Mutating a minibinder against an ArsR-type protein

The target is an HTH arsR-type domain-containing protein.

Target sequence: MDPDRIFGALASVPRRQIIAFLSQTALSTSDLAERFSLSPPAISRHLAVLARAGLLERERQAQRVLYRLKREVLLDALARFASEVDGPLRRETQASRTPREAI

Starting binder: SDSEEEKEKRVIEFLRKEAEYFKEEPKKEGDDDDALIEKAIFFLDLFGIVRAVLPEDSSSAASELDELDKEFKKDIKEFLRRIRRRRRRR

Computed backbone of the complex, before any changes:
């Protein structure tokens, strides 16, 4: 999974809010639709984006399908994002520093 | 190879470094005010996402993030207030 896919998944306010709800407990599509007052198709589209980013898994609970946040996957993606966004590009921009400081 | 603790520390340190940006006077050159506001909003949301992935227990990472979040919310309120003052002067 690459940083661009994670960044795209996080670029949407509804998707960030879905992640926040799923961090607390596994929820069905209808549970999420109730919490957001969004249509079921809209929720399904957001869930599809999150699932393609590798952030969700499905659980069967009795007669329902629940979505669960893969916390470890999200944490790993955030850690990679932090290294890539804050690393070479920012360091080079900030660093206009001479080799003298490195030595 | 990377443990969850190492990843948690890396993410929190990233947030700490980014939060320093909002302690300083908003730049007058290079960024327009709308871009600065969008950056602030994005990092507010990012703090919430990072909090959501940390364990609920009293881990040192969760405690550290809670302290940083409290400080960050104070700093960003002042940061946005300074931007609003600057807009009135144009």
């Amino acid at each position: 999974m690459d940083p661009d896919r994670i960044f795209g998944a996080l670029a949407s306010v509804p998707r960030r809010q879905i992640i926040a709800f799923l961090s607390q407990t596994a929820l069905s599509t209808s549970d999420l639709a109730e919490r957001f007052s969004l249509s079921p198709p809209a929720i399904s589209r957001h869930l599809a984006v999150l699932a393609r980013a590798g952030l969700l898994e499905r659980e069967r609970q009795a007669q329902r399908v629940l979505y669960r946040l893969k916390r470890e996957v999200l944490l790993d993606a955030l850690a990679r994002f932090a290294s890539e966004v804050d690393g070479p590009l920012r360091r080079e921009t900030q660093a206009s520093r001479t080799p003298r400081e490195a030595i | 190879s990377d443990s969850e603790e190492e990843k948690e520390k890396r993410v929190i340190e990233f947030l700490r470094k980014e939060a320093e940006y909002f302690k300083e006077e908003p730049k007058k050159e290079g960024d327009d005010d709308d871009a600065l506001i969008e950056k602030a909003i994005f990092f507010l949301d990012l703090f919430g996402i990072v909090r959501a992935v940390l364990p609920e227990d009293s881990s040192s990472a969760a405690s550290e993030l809670d302290e940083l979040d409290k400080e960050f919310k104070k700093d960003i309120k002042e940061f946005l207030r300074r931007i609003r003052r600057r807009r009135r002067r144009r």

Every structure and outcome here is computed, so ahead and behind describe predictions, not measured binding.

1. What does V11→P + F42→S + A52→R do to the starting binder? V11 in helix 1 rests against target L78 and A79. In helix 2, F42 has no steady contact, and A52 makes a backbone hydrogen bond to target R71. Result: The candidate comes out far behind in the prediction, with no reliable pose. Proline may disrupt helix 1, though any of the three could be responsible.

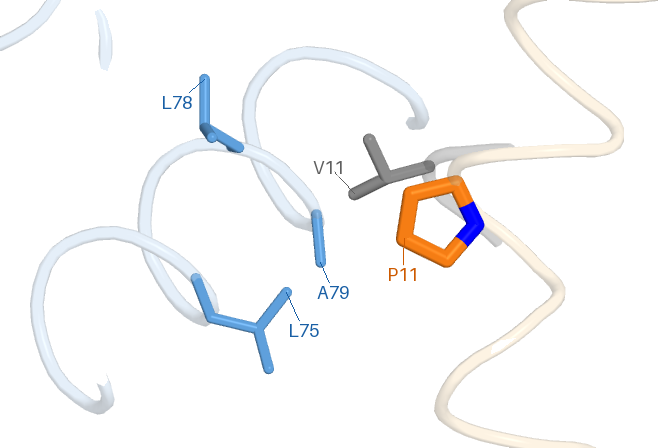
V11→P overlaid on the starting pose near target L75, L78 and A79, with old side chains gray, new ones orange and target residues blue. Each close-up shows one of several predicted models, with close polar atoms joined by dashes; only those that persist from model to model count as bonds in the text.

2. How about R10→M + F42→M + L54→Y? R10 in helix 1 leans on target S83, F42 lacks a steady partner, and loop residue L54 grazes target R71. Result: This also comes out far behind the start. Without a dependable pose, contacts cannot explain why.

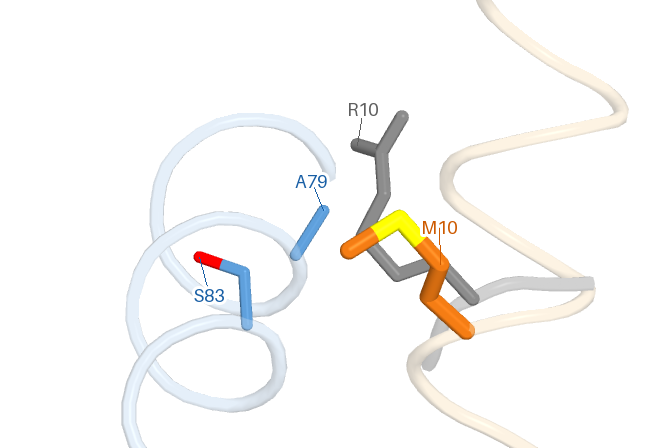
R10→M beside target A79 and S83.

3. What follows from D32→S + V53→A + F72→H? Only V53, in helix 2, steadily touches the target, at L74 and L75. Result: The candidate comes out ahead in the prediction and becomes the current lead. A53 keeps both contacts, binder I49 gains target L78, and S32 and H72 make no steady contact. Alanine may let the helix settle closer, but its contribution is not isolated.

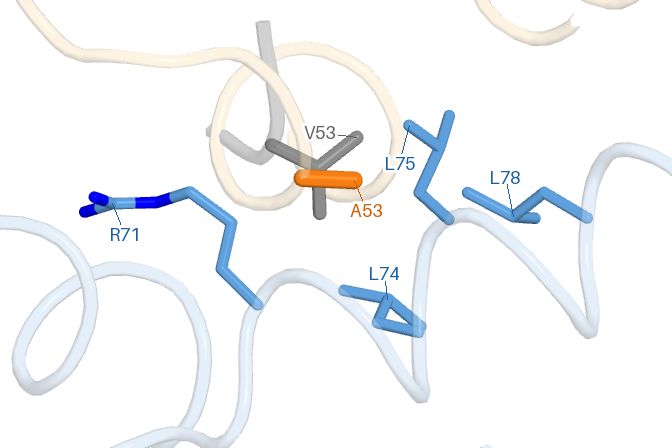
V53→A with target R71, L74, L75 and L78.

4. What happens with D45→L? This helix 2 aspartate packs against target R16 and forms a salt bridge with it. Result: The prediction puts it behind the current lead. L45 still touches R16 but cannot pair with its charge, and binder R10 loses target A79. Leucine's bulk may suit this spot poorly, with no salt bridge to compensate.

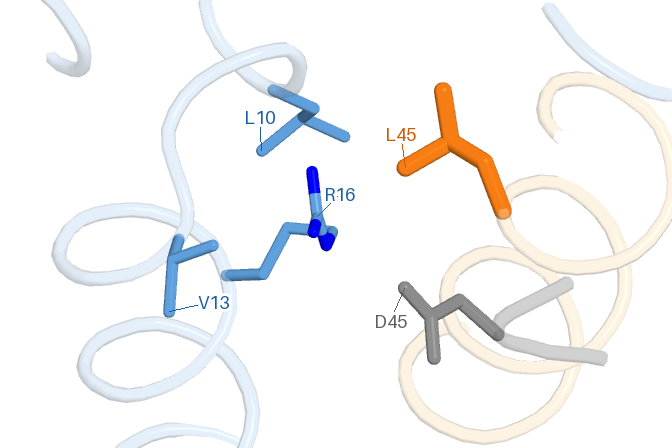
D45→L near target L10, V13 and R16.

5. Where does R10→I + Y21→E + K39→R land? R10 touches target A79, A82 and S83, hydrogen bonding to the last. Y21 in helix 1 and K39 in helix 2 both contact target L89, and K39 hydrogen bonds to its backbone. Result: It comes out behind. I10 keeps only A79, E21 and R39 have no steady contacts, and binder E18 loses its salt bridge to target R90. A looser hold on that target loop is a plausible cause.

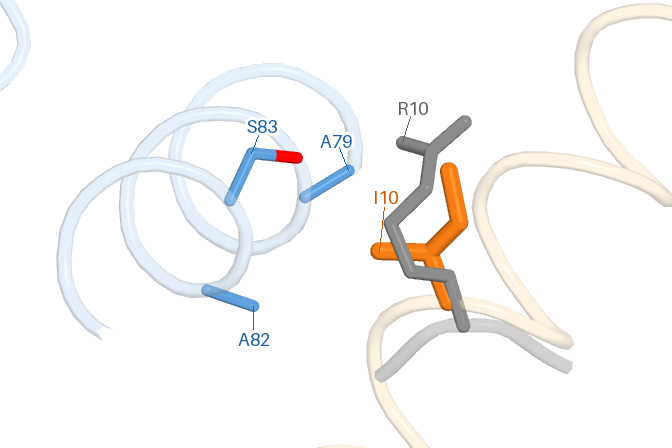
R10→I beside target A79, A82 and S83.

6. What about E8→Y, where the helix 1 glutamate lies against target L75? Result: It comes out about level, and the current lead stays. Y8 only brushes L75, while binder contacts with target R71 rearrange. Gains and losses may cancel.

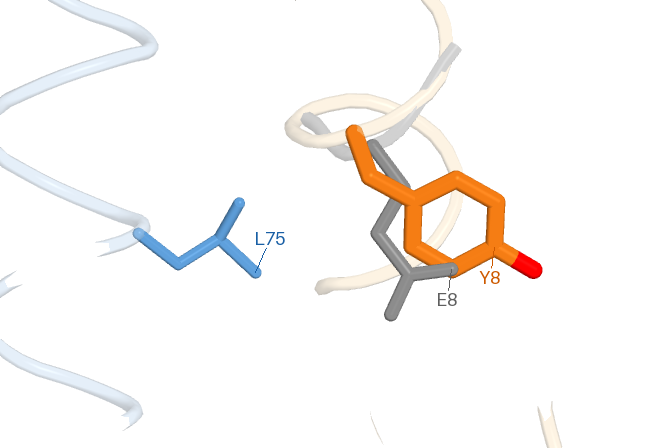
E8→Y next to target L75.

7. How does V50→Y fare, given that this helix 2 valine just reaches target L78? Result: In the prediction it falls far behind. Y50 does pack against L78, and new hydrogen bonds form to target R90 and T93, so the contacts do not explain the drop. The ring may be too large here.

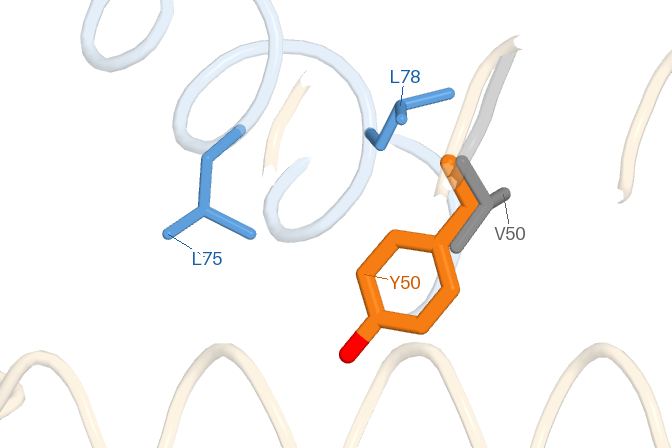
V50→Y with target L75 and L78.

8. What comes of E8→D + K17→I + P55→M? E8 rests on target L75, K17 in helix 1 skims target R90, and loop residue P55 skims target R71. Result: The candidate comes out far behind, with no trustworthy pose. Aspartate is shorter than glutamate and less favorable in helices, but the blame cannot be assigned.

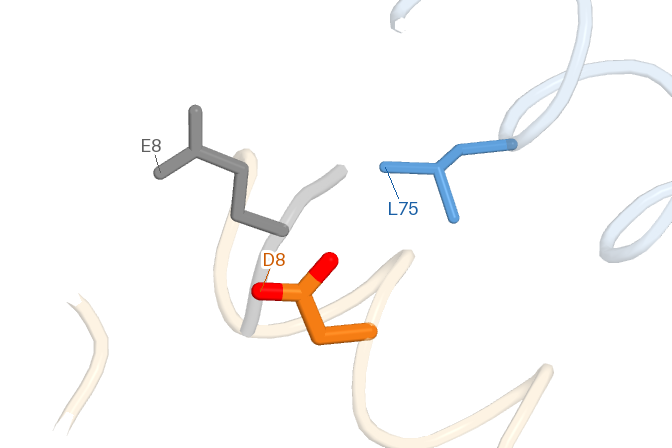
E8→D next to target L75.

9. And I49→Q? This helix 2 isoleucine sits against target R16, L74 and L78. Result: Glutamine comes out behind in the prediction. It keeps R16 and L78 but loses L74. A polar amide probably suits this leucine-rich patch less well than a hydrocarbon does.

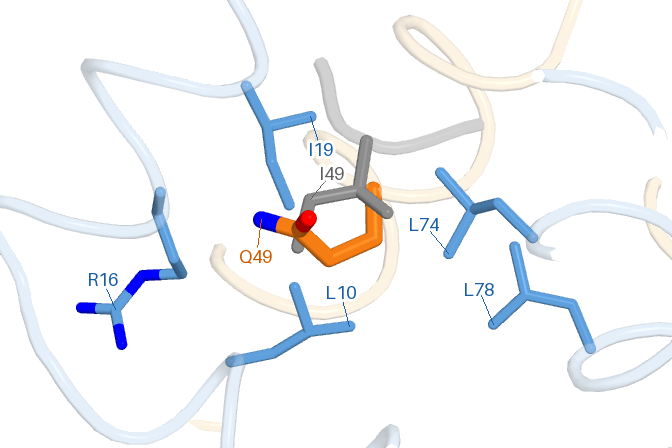
I49→Q among target L10, R16, I19, L74 and L78.

10. What does K7→R + F42→I + I49→V bring? K7 in helix 1 touches target L75 and A79 and forms a salt bridge with D76. F42 grazes target L10, R16 and P88, while I49 contacts target R16, L74 and L78. Result: The trio comes out far behind. R7 and V49 keep their predecessors' partners, V49 adds target L10, and I42 has no steady contact. Losing the aromatic ring may matter, but these modest changes hardly explain so large a drop.

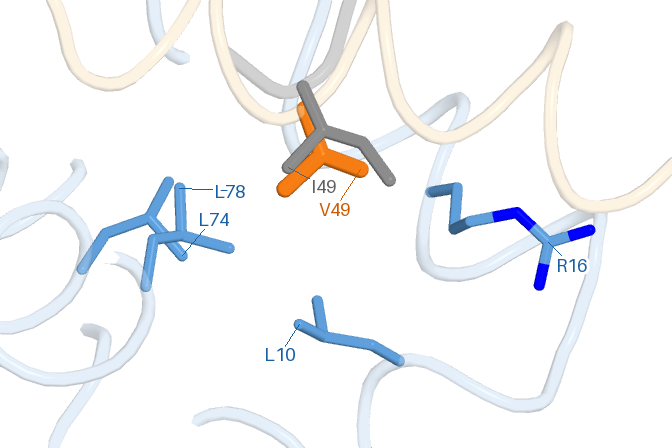
I49→V among target L10, R16, L74 and L78.

11. What of F22→L + F42→L + D45→Y? F22 in helix 1 packs against target L89, F42 brushes target L10, R16 and P88, and D45 pairs with target R16. Result: The prediction leaves it far behind, without a credible pose. Crowding at binder position 45 or the loss of two phenylalanines could contribute.

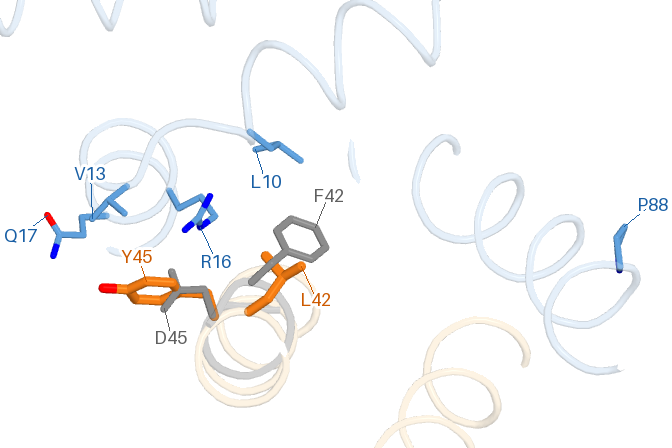
D45→Y and F42→L near target L10, V13, R16, Q17 and P88.

12. What does F14→Y do to a helix 1 ring that contacts target F81, A82 and G87? Result: It comes out roughly even with the current lead and is not kept. Y14 retains F81 and A82 but loses G87. The shared ring probably does most of the work.

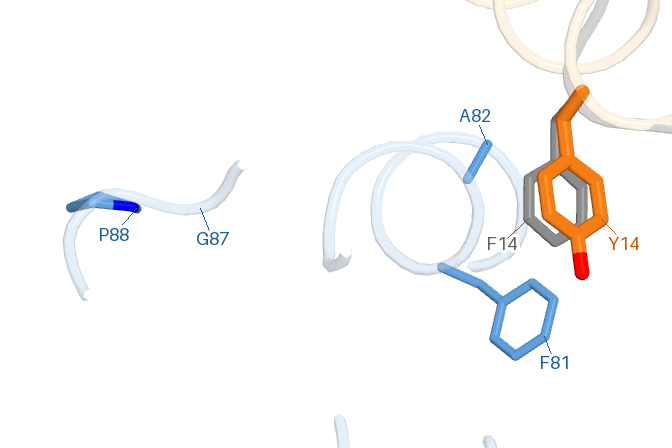
F14→Y with target F81, A82, G87 and P88.

13. How does R10→I + I49→L + S60→E compare? R10 contacts target A79, A82 and S83, I49 contacts target R16, L74 and L78, and S60 in helix 3 has no steady partner. Result: This comes out ahead in the prediction, and all three mutations enter the current lead. I10 keeps only A79, L49 trades L74 for target L10, and E60 has no steady contact. Binder K17 gains a salt bridge to target D86. Leucine may fit the patch better, though no mutation earns sole credit. R10→I also appears in candidate 5, suggesting its companions there cause that setback.

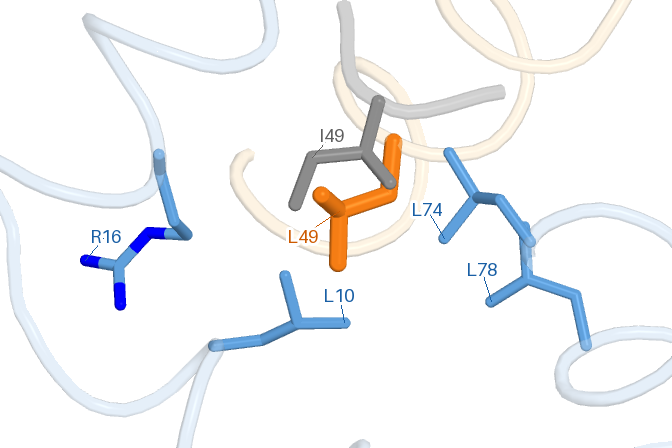
I49→L among target L10, R16, L74 and L78.

14. What happens with E8→D + Y21→K + L49→E? E8 touches target L75, Y21 target L89 and R90, and L49 target L10, R16 and L78. Result: The candidate comes out far behind, and no pose is reliable. Burying a charge among leucines is probably costly, though the other mutations may contribute.

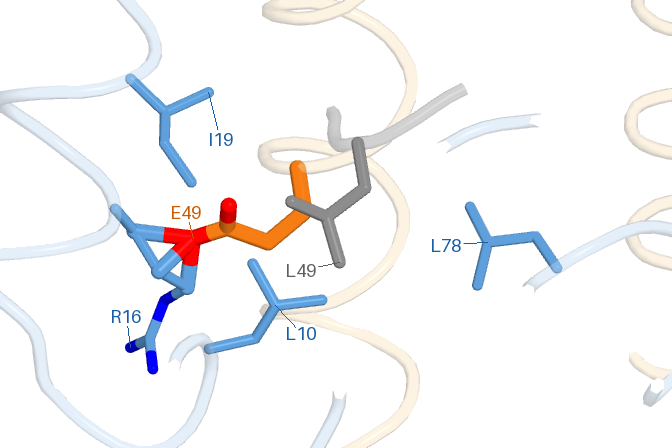
L49→E near target L10, R16, I19 and L78.

15. Where does D45→A land, with the aspartate forming a salt bridge to target R16? Result: Alanine comes out ahead in the prediction and joins the current lead. A45 packs against R16, so the salt bridge appears dispensable. Since leucine falls behind here in an earlier background, small size probably matters, perhaps alongside alanine's preference for helices.

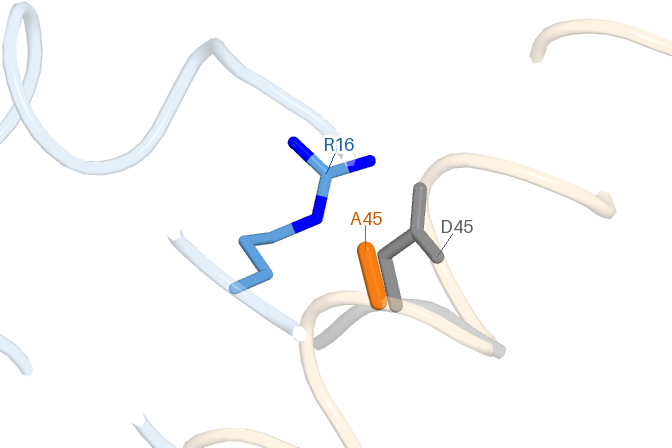
D45→A beside target R16.

16. What about F14→Y + F42→V + E56→D? F14 contacts target F81, A82 and P88, F42 now packs against target F81 and L89, and loop residue E56 forms a salt bridge with target R71. Result: It comes out behind. Y14 loses P88, V42 has no steady contact, and D56 scarcely reaches R71. Binder E18 and Y21 also lose contacts with target R90 and L89, respectively. F14→Y alone makes little difference in candidate 12, so the two shortened side chains are likelier causes.

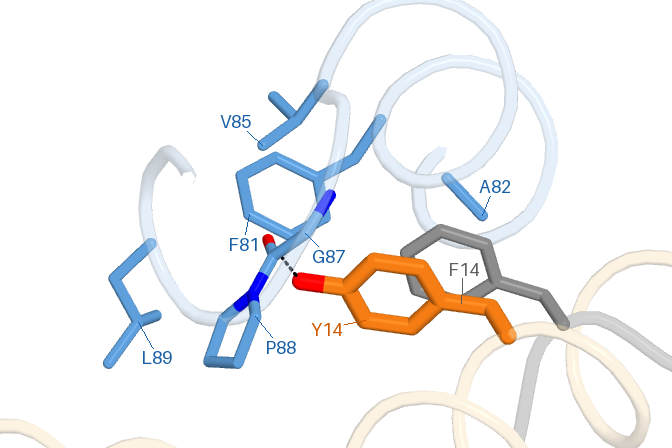
F14→Y with target F81, A82, V85, G87, P88 and L89.

17. What follows from K17→R + A35→L + A53→F? K17 makes a backbone hydrogen bond with target R90, A35 in helix 2 grazes target T93, and A53 rests on target L74 and L75. Result: The prediction places it far behind, and the pose shifts. R17 and L35 lack steady contacts, while F53 adds target R71 and L78. The large ring may push the binder out of position, although it is not tested alone.

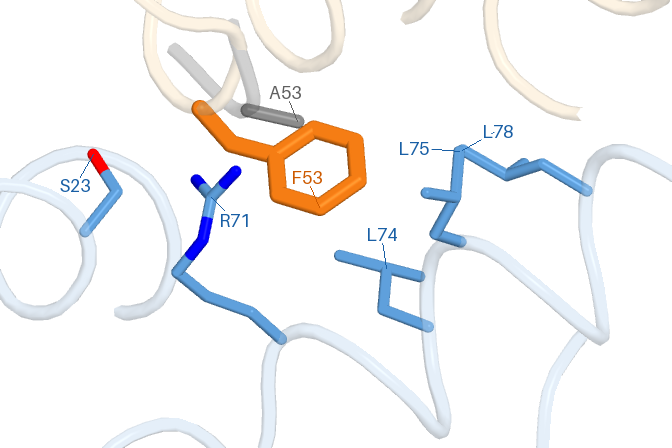
A53→F near target S23, R71, L74, L75 and L78, with the earlier binder overlaid on this candidate's pose.

The best design is candidate 15, which comes out far ahead of the start and has a confidently predicted interface. It carries R10→I + D32→S + D45→A + I49→L + V53→A + S60→E + F72→H.

Final binder: SDSEEEKEKIVIEFLRKEAEYFKEEPKKEGDSDDALIEKAIFFLALFGLVRAALPEDSSEAASELDELDKEHKKDIKEFLRRIRRRRRRR

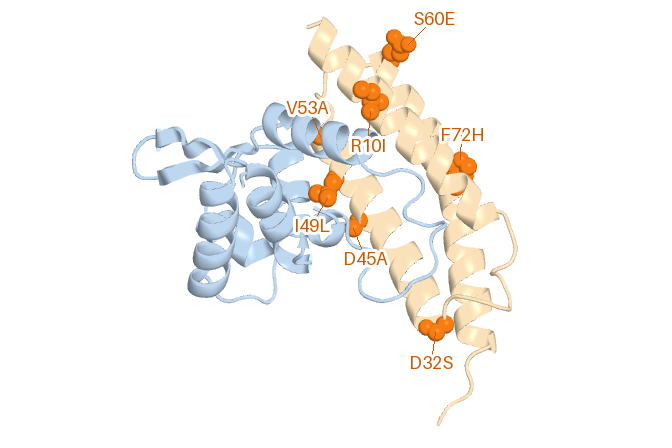
The final complex, with the target pale blue, the binder pale orange and side chains that differ from the start as orange spheres.

What does this target want? The predictions favor nonpolar side chains along its L74–A82 helix, supplied by binder I10, V11, L49 and A53, with an aromatic ring at 14. They favor a small residue at binder position 45, facing target R16. Around target L89, the best design keeps binder Y21, F22, K39, F42 and F43. Every candidate replacing F42 falls behind, though always with other mutations. Salt bridges join binder K7, E18 and E56 to target D76, R90 and R71, respectively.

The predictions disfavor bulk at binder positions 45 and 50 and a polar residue at 49. Less certainly, they argue against a charge at 49, a large ring at 53 and proline in helix 1. Extra contacts alone do not ensure stronger predicted binding.